# Design review: an antibody Fv against a DUF3850 protein

The target was a DUF3850 domain-containing protein from Bacillota, and the sequence used may represent only one domain of it.

Target sequence: MLHNLKINKVFFTPVLEQIKTFEIRKNDRDFHKGDNVILNEWDDKNQQYTGRNVKVEILYITDYEQKDNYVVFSFKMI

Starting Fv: VH: QVQLVQSGAEVKKPGASVKVSCKASGYTDPKAYMHWVRQAPGQGLEWMGYIYFGDGYTKYNEKFKGKATMTSDTSASTAYMELSSLRSDDTAVYYCARETKTEVGFHYWGQGTTVTVSS VL: DIVMTQSPSTLSASVGDRVTITCKASQSVVNMLAWYQQKPGKAPKLLISDAKKLQSGVPSRFSGSGSGTEFTLTISSLQPDDFATYFCQQAEGLPWTFGQGTKLEIK

This is the structural model for those sequences.
Amino acid sequence: MLHNLKINKVFFTPVLEQIKTFEIRKNDRDFHKGDNVILNEWDDKNQQYTGRNVKVEILYITDYEQKDNYVVFSFKMI
Amino acid sequence: QVQLVQSGAEVKKPGASVKVSCKASGYTDPKAYMHWVRQAPGQGLEWMGYIYFGDGYTKYNEKFKGKATMTSDTSASTAYMELSSLRSDDTAVYYCARETKTEVGFHYWGQGTTVTVSS
Amino acid sequence: DIVMTQSPSTLSASVGDRVTITCKASQSVVNMLAWYQQKPGKAPKLLISDAKKLQSGVPSRFSGSGSGTEFTLTISSLQPDDFATYFCQQAEGLPWTFGQGTKLEIK
Repeated sequence: MLHNLKINKVFFTPVLEQIKTFEIRKNDRDFHKGDNVILNEWDDKNQQYTGRNVKVEILYITDYEQKDNYVVFSFKMI
Repeated sequence: QVQLVQSGAEVKKPGASVKVSCKASGYTDPKAYMHWVRQAPGQGLEWMGYIYFGDGYTKYNEKFKGKATMTSDTSASTAYMELSSLRSDDTAVYYCARETKTEVGFHYWGQGTTVTVSS
Repeated sequence: DIVMTQSPSTLSASVGDRVTITCKASQSVVNMLAWYQQKPGKAPKLLISDAKKLQSGVPSRFSGSGSGTEFTLTISSLQPDDFATYFCQQAEGLPWTFGQGTKLEIK
């Protein structure tokens, strides 16, 4: 399955540099291991997309110690 | 390339149940989803839910909870959908369909299974 | 649920015409939209992914445009093979939903 998400630009660069390899999200899209995610860089100050994105594949997902309907998933850039 | 072959047409009486099969052939990804889509006569398309072959996880459109039960046989590359307590308004064509994880949409469709419920 | 509304419900046109079908979403689906063609007795055929991406084997006279809440399928020069029913479908949020369909008929 393919998912299209915003990511605040403060978190985008660490993902691009492969330092930040996880996301914490409300599971409103029913994320699974093996799904692809497009992370679109979002400028919250200007309320617009910057035009940069990265594609990632979910490697591991858990709701352990999360609020109801929230998950943590790890990923690799693809 | 993936091909989806569904079981044949069914004629049932109200109150009965029916089980539709969908066999995938060609390349199959064990991290894949099988979706089910309903089309009543002369009507549009309705997404019913999916089963994930990786672990058998199911997600139902709330409209079809209690009506539809989705299962799979991973060793046979086959998904099943059972409709219970059939009513005349369950008369429809039922499709299985597969998406890819690279772009939006169902790239692969079964040929459809017509279920007719009449007294 | 995200409601997808197509217009028109029925469209009469002649070979060679330029036709436009619209799809409105009740909330933003960004670009998570597909277009399908369906002929009687057949499964739907995927024409366009990601609002604008033409599928392999689909004639270049088909195009998609739009983002957010408004989307358009255009056939630049209608051919006999194009008389069918067309559906949009969003994949932004569960449950995934389809438009009610647009029947394209010969005039």

Residues are numbered sequentially along each chain, without an antibody numbering scheme. The site on the target comprised Leu2, His3, Asn4, Gly34, Asp35, Asn36 and Tyr49 in strands, and Met1, Asp28, Arg29, Asp30, His32 and Lys33 in loops.

Every structure and binding outcome here came from computation, with no experiment behind it. Each candidate was built on and compared with the reference, meaning the best design up to that point.

## Around target His32 and Arg29

The first candidate combined heavy-chain Tyr52→Arg with light-chain Leu94→Ser. Tyr52 lay against target His32 and hydrogen-bonded to the backbone of target Lys33, while Leu94 only grazed target Arg29 and Asp30. The pair was predicted to be neutral and was not kept. Arg52 reproduced both tyrosine contacts, suggesting that they did not require a ring. Ser94 made no lasting contact, although the light chain gained contacts elsewhere with target Asn4 and Tyr49.

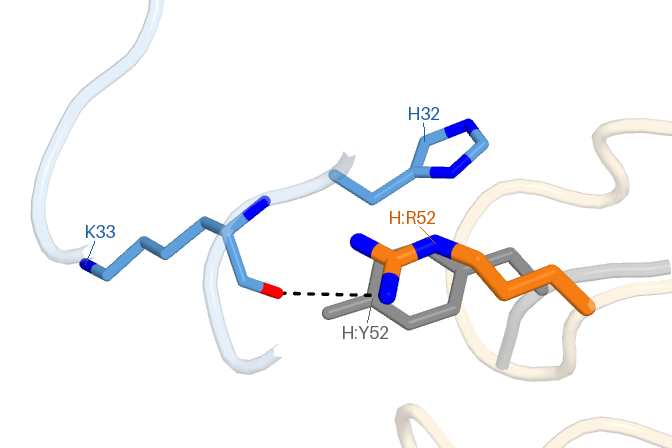
Heavy-chain Tyr52→Arg, with the old side chain in gray, the new one in orange, and target His32 and Lys33 in blue. These views use one predicted model apiece and draw its polar contacts as dashes; the description keeps to bonds found in a majority of the models.

Heavy-chain Tyr33→Met came with light-chain Met32→Thr. Tyr33 packed against target Met1, His32 and Asp35, hydrogen-bonding to the latter two, and Met32 rested on target Leu2 and Asn4. This candidate scored below the reference. Met33 reached only target Met1, Thr32 hardly met the target, and heavy-chain Glu99 lost its hydrogen bond to the target Met1 backbone. New contacts from CDR-H2 apparently did not compensate, but either mutation could have caused the loss.

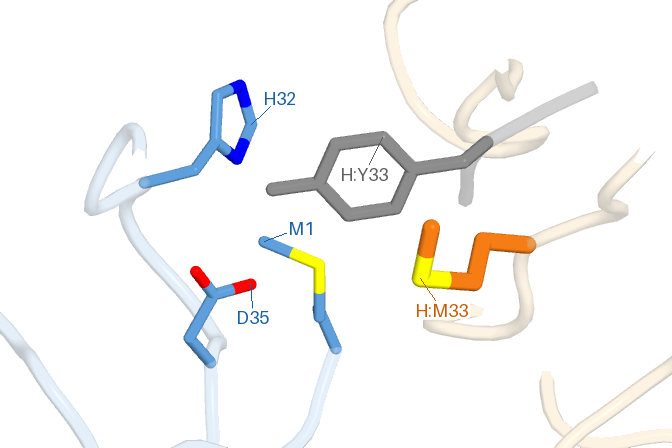
Heavy-chain Tyr33→Met beside target Met1, His32 and Asp35.

Light-chain Glu92→Tyr replaced a CDR-L3 residue that formed a salt bridge with target Arg29. The mutation was predicted to be beneficial and entered the reference. Tyr92 hydrogen-bonded to that arginine and packed against both it and target Asn4. Light-chain Val30, Met32 and Leu94 also gained packing contacts. The ring probably offered a broader surface than glutamate while preserving a polar link to the arginine.

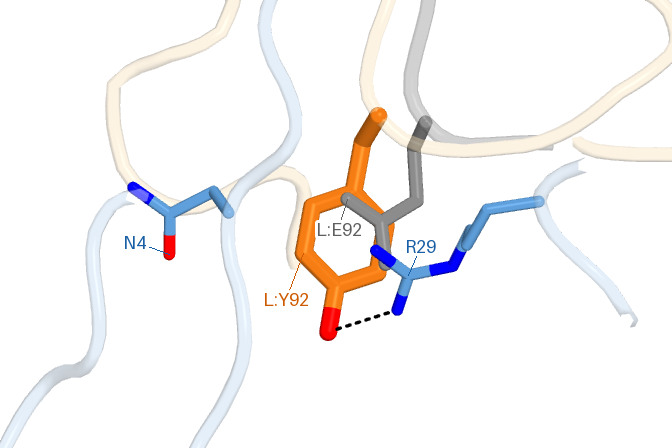
Light-chain Glu92→Tyr with target Asn4 and Arg29.

Next, heavy-chain Lys31→Asn was paired with light-chain Gly93→Tyr. Lys31, in CDR-H1, sat near the like charge of target Lys33, and Gly93 had no consistent contact. The candidate came out ahead in the prediction, and both mutations were carried forward. Asn31 settled against target Lys33 and Gly34, and Tyr93 against target Arg29, while light-chain Val30 and Leu94 gave up their recent contacts. Relief of charge repulsion and the added ring were both plausible causes, and this comparison could not separate them.

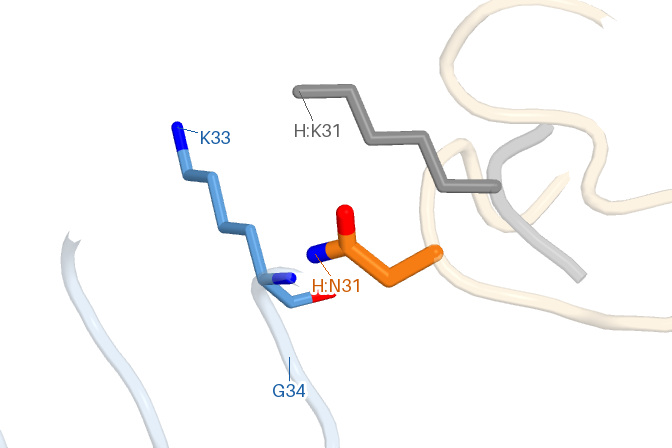
Heavy-chain Lys31→Asn next to target Lys33 and Gly34.

Heavy-chain Asn31→Tyr then changed the residue now resting on target Lys33 and Gly34. It was predicted to be tolerated, with no advantage, so asparagine stayed. Tyrosine touched the same residues, which suggested that its extra bulk found little more to engage.

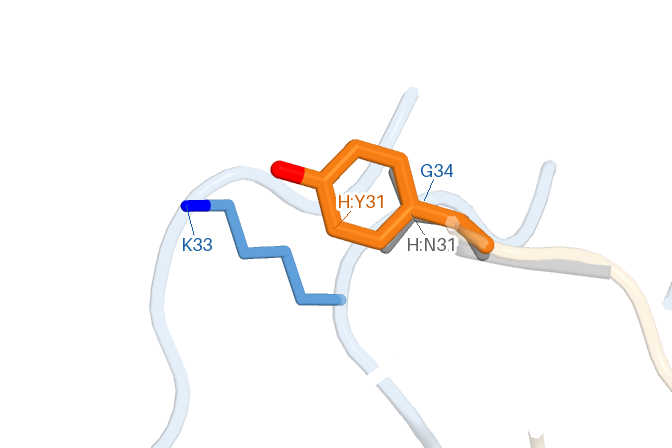
Heavy-chain Asn31→Tyr with target Lys33 and Gly34.

## CDR-H3 and target Leu2

Heavy-chain Thr100→Asn altered a CDR-H3 position with no stable target contact. The candidate scored level with the reference and was set aside. Asn100 likewise found no partner, the likely reason that the exchange mattered little.

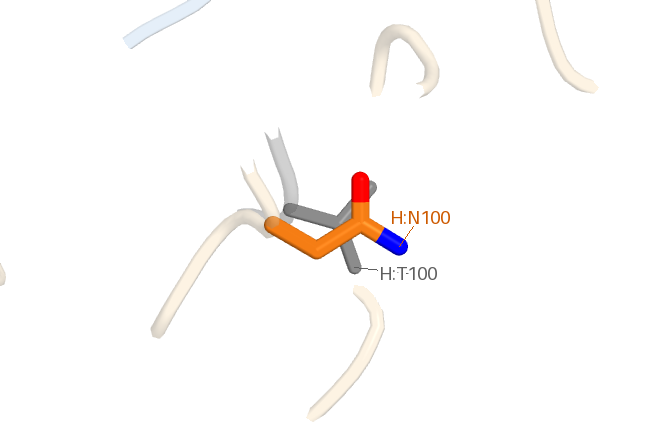
Heavy-chain Thr100→Asn, with no target residue near enough to be drawn.

Further along that loop, heavy-chain Glu103→Met and Val104→Tyr replaced residues that only brushed target Leu2. The result was a large predicted loss. Met103 remained peripheral, and Tyr104 packed against target Leu2. However, light-chain Met32 lost its packing on that leucine, as did light-chain Tyr92 on target Asn4 and heavy-chain Tyr57 on target Asp30. The new ring may have made its contact at the expense of others, though the removed charge could also have mattered.

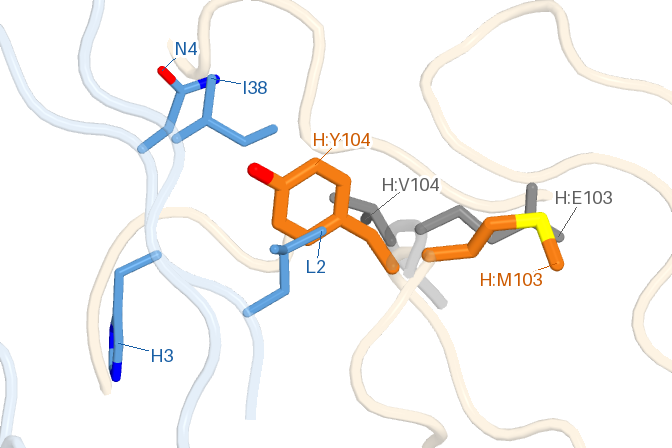
Heavy-chain Val104→Tyr and Glu103→Met near target Leu2, His3, Asn4 and Ile38.

## Target Met1 and the Arg29–Lys33 loop

Another candidate carried heavy-chain Asn31→Asp and Tyr50→Glu. Asn31 contacted target Lys33 and Gly34, while Tyr50 lay against target Met1 and hydrogen-bonded to target Asp30 and His32. It scored far below the reference. Both new side chains made only glancing contact, Asp31 with target Lys33 and Glu50 with target Met1. Lost packing and an acid placed near target Asp30 were likely contributors, but neither mutation was tested alone.

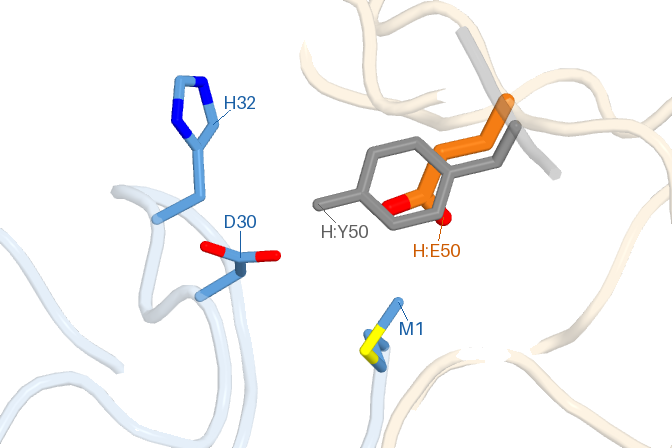
Heavy-chain Tyr50→Glu among target Met1, Asp30 and His32.

Heavy-chain Tyr33→Ser was combined with light-chain Trp96→Arg. Both rings touched target Met1, and Tyr33 also engaged target His32 and Asp35. Together the mutations were predicted to be severely damaging. The Fv could not be placed reliably on the target, so no new contacts could be read. Removing both rings may have left target Met1 without enough of a hydrophobic seat.

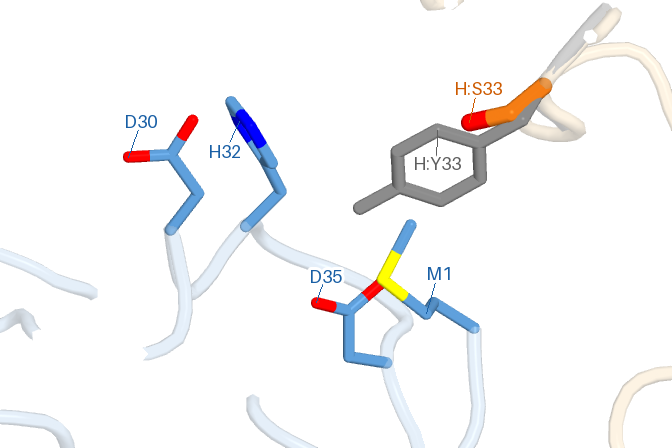
Heavy-chain Tyr33→Ser, laid onto the earlier design's pose, with target Met1, Asp30, His32 and Asp35.

Light-chain Tyr93→Pro exchanged a side chain that leaned on target Arg29. This candidate came out behind in the prediction. Pro93 had no persistent contact with the target. The missing packing may have contributed, but proline also restricts the backbone and could have suited this part of CDR-L3 poorly.

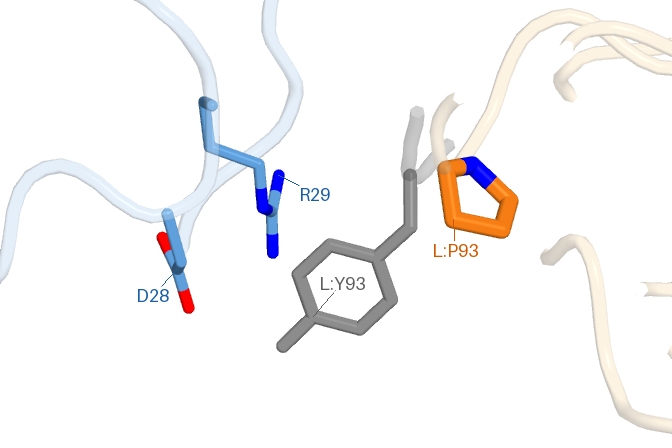
Light-chain Tyr93→Pro beside target Asp28 and Arg29.

Heavy-chain Thr100→Asn returned alongside light-chain Trp96→Met. Thr100 had no regular partner, whereas Trp96 packed against target Met1. The pair was predicted to be neutral, leaving the reference unchanged. Asn100 stayed unengaged, Met96 only skimmed target Met1, and heavy-chain Glu99 lost its hydrogen bond to that residue's backbone. Since Thr100→Asn had been neutral alone, neither the tryptophan ring nor that bond appeared indispensable.

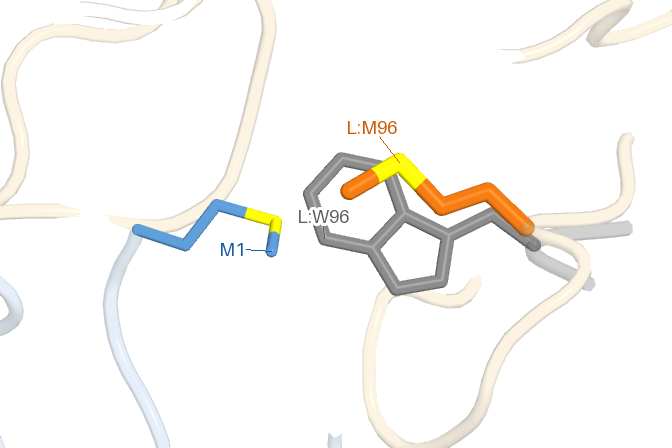
Light-chain Trp96→Met with target Met1.

Heavy-chain Tyr33→Ile was tested by itself, replacing the ring that spanned target Met1, His32 and Asp35 and hydrogen-bonded to the aspartate. A large predicted loss followed. Ile33 retained only the methionine contact, the pose shifted, and heavy-chain Asn31, Tyr52 and Lys101 lost contacts with target Gly34, Lys33 and Asn36, respectively. Tyrosine's reach and hydroxyl probably held the heavy chain in register, consistent with the losses in candidates carrying methionine or serine here.

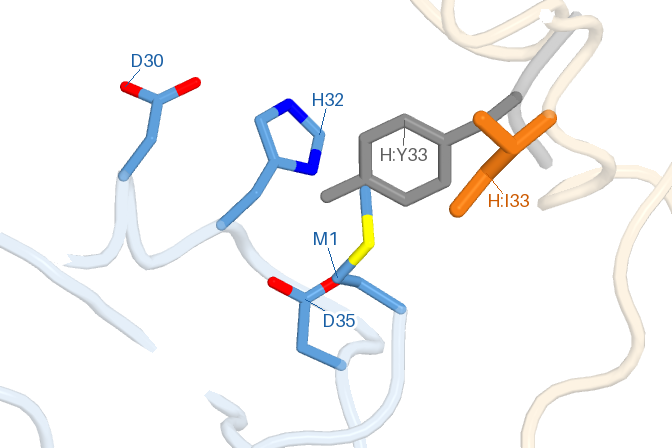
Heavy-chain Tyr33→Ile near target Met1, Asp30, His32 and Asp35.

In CDR-H2, heavy-chain Tyr52→Asn shortened the residue that met target His32 and the backbone of target Lys33. It was predicted to be tolerated but was not adopted. Asn52 kept neither contact, while the backbone of light-chain Tyr92 gained a hydrogen bond to target Arg29. As with arginine earlier, the result suggested that this position was permissive.

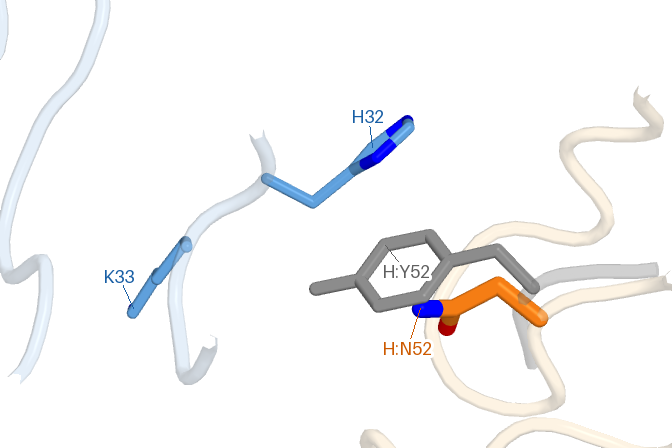
Heavy-chain Tyr52→Asn beside target His32 and Lys33.

## The target's N-terminal segment

Heavy-chain Glu99→Phe accompanied light-chain Val30→Asn. Glu99 packed against target Met1 and hydrogen-bonded to its backbone, while Val30 lightly touched target Asn4 and Tyr49. The candidate came out far behind in the prediction. Phe99 made no sustained contact and Asn30 remained marginal, although light-chain Asn31 gained a hydrogen bond to target Asn4. A bulky ring may have fitted poorly where the acid had met the start of the target chain, but the pairing left the cause uncertain.

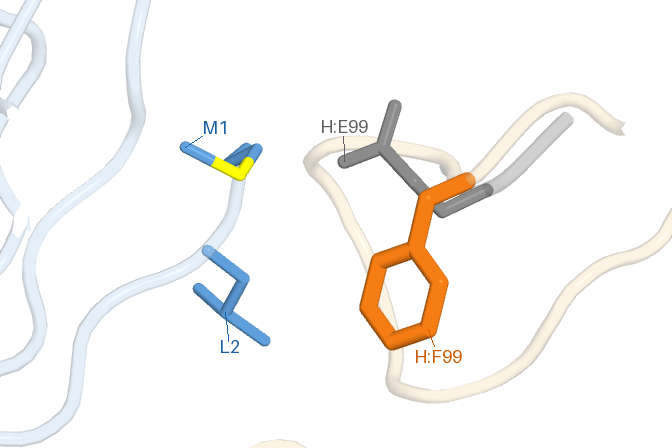
Heavy-chain Glu99→Phe with target Met1 and Leu2.

Heavy-chain Tyr52→Asn was then joined by heavy-chain Glu99→Tyr. Tyr52 had contacted target His32 and Lys33, and Glu99 target Met1. The combination was predicted to be strongly deleterious. Asn52 scarcely reached target His32, Tyr99 only grazed target Met1 and Leu2, and CDR-H1 lost packing on target Gly34 and Asp35. Because Tyr52→Asn had been tolerated alone, Glu99→Tyr was the probable cause. Bulk or lost charge seemed a better explanation than the hydrogen bond, which had earlier disappeared without cost.

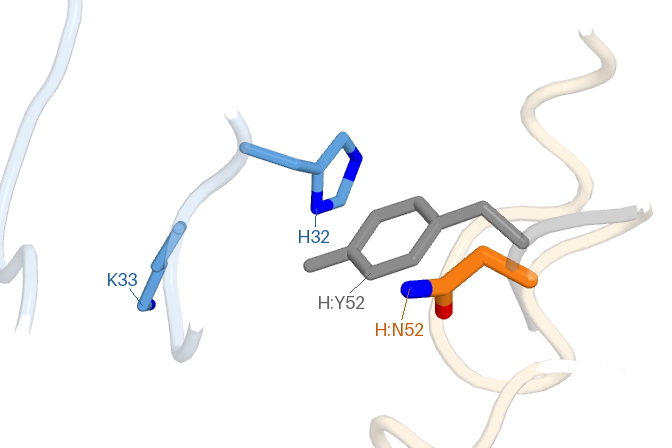
Heavy-chain Tyr52→Asn in this candidate, with target His32 and Lys33.

Heavy-chain Asn31→Ser was paired with light-chain Met32→Phe. Asn31 rested on target Lys33 and Gly34, and Met32 on target Leu2 and Asn4. This candidate scored far below the reference. Ser31 fell out of contact, Phe32 covered target Leu2, His3 and Asn4, and heavy-chain Glu99 lost its hydrogen bond to target Met1. Lost packing at the serine or crowding by the ring might have been responsible, but the contacts did not clearly explain so large a drop.

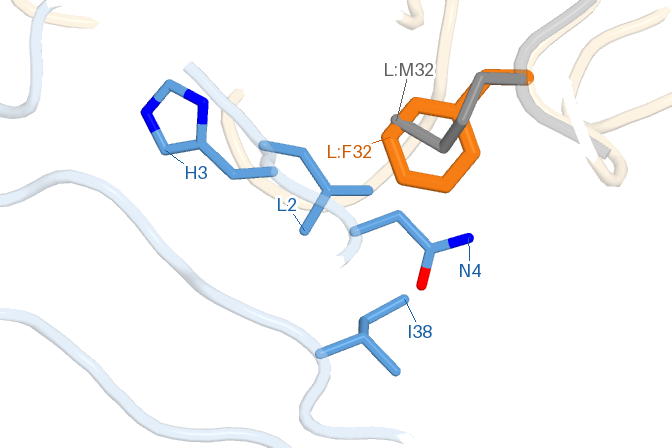
Light-chain Met32→Phe near target Leu2, His3, Asn4 and Ile38.

## CDR-H2 and CDR-L3

Heavy-chain Tyr57→Ser came with light-chain Tyr93→Gly, a return to the starting residue there. Tyr57 packed against target Asp30 and His32 and hydrogen-bonded to the aspartate, while Tyr93 lay on target Arg29. The pair gave a predicted gain and became the reference. Ser57 hydrogen-bonded to target His32. Gly93 had no stable contact, but target Arg29 gained a hydrogen bond from the light-chain Tyr92 backbone and packing from light-chain Leu94. Smaller residues may have let the loops settle more favorably, though neither mutation could be credited alone. Glycine's presence in this design also suggested that proline's drawback had gone beyond the missing ring.

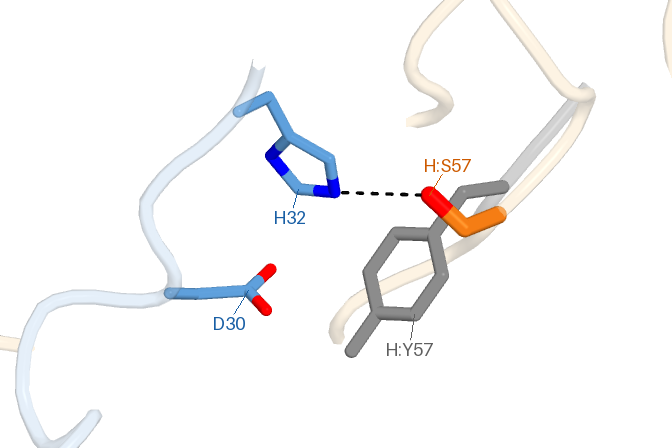
Heavy-chain Tyr57→Ser beside target Asp30 and His32.

## The whole interface

That last candidate was the best overall. It retained heavy-chain Lys31→Asn and Tyr57→Ser and light-chain Glu92→Tyr, scored far above the starting Fv, and had a confidently predicted interface.

Final Fv: VH: QVQLVQSGAEVKKPGASVKVSCKASGYTDPNAYMHWVRQAPGQGLEWMGYIYFGDGSTKYNEKFKGKATMTSDTSASTAYMELSSLRSDDTAVYYCARETKTEVGFHYWGQGTTVTVSS VL: DIVMTQSPSTLSASVGDRVTITCKASQSVVNMLAWYQQKPGKAPKLLISDAKKLQSGVPSRFSGSGSGTEFTLTISSLQPDDFATYFCQQAYGLPWTFGQGTKLEIK

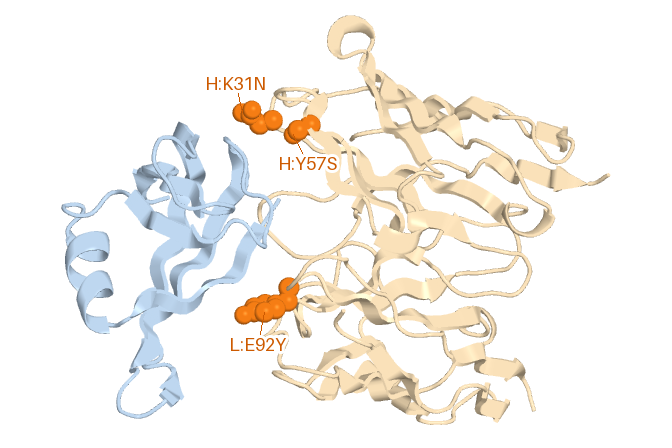
The final complex, with the target in pale blue, the binder in pale orange, and side chains that differ from the start as orange spheres.

The predictions favored an interface centered on target Met1, His32 and Asp35. The clearest preference was for heavy-chain Tyr33, which combined ring packing with hydrogen bonding, followed by the acidic heavy-chain Glu99 at target Met1. Heavy-chain Tyr50, also on that methionine, and the flexible light-chain Met32 over target Leu2 and Asn4 looked worth preserving, though that evidence came from paired mutations. Heavy-chain Lys101 contacted target Gly34 and Asn36 but was never varied.

At target Arg29, the predictions preferred light-chain Tyr92 to a salt-bridging glutamate. Near target Lys33, they accepted an uncharged residue able to pack, asparagine or tyrosine, at heavy-chain position 31. They also favored a small polar serine at heavy-chain position 57 together with glycine at light-chain position 93. Heavy-chain positions 52 and 100 tolerated the substitutions tried, as light-chain position 96 did methionine.

The predictions argued against replacing heavy-chain Tyr33 with a nonaromatic residue, putting a ring at heavy-chain position 99, or introducing proline at light-chain position 93. More tentatively, they disfavored an acid at heavy-chain position 50 and extra aromatic bulk against target Leu2.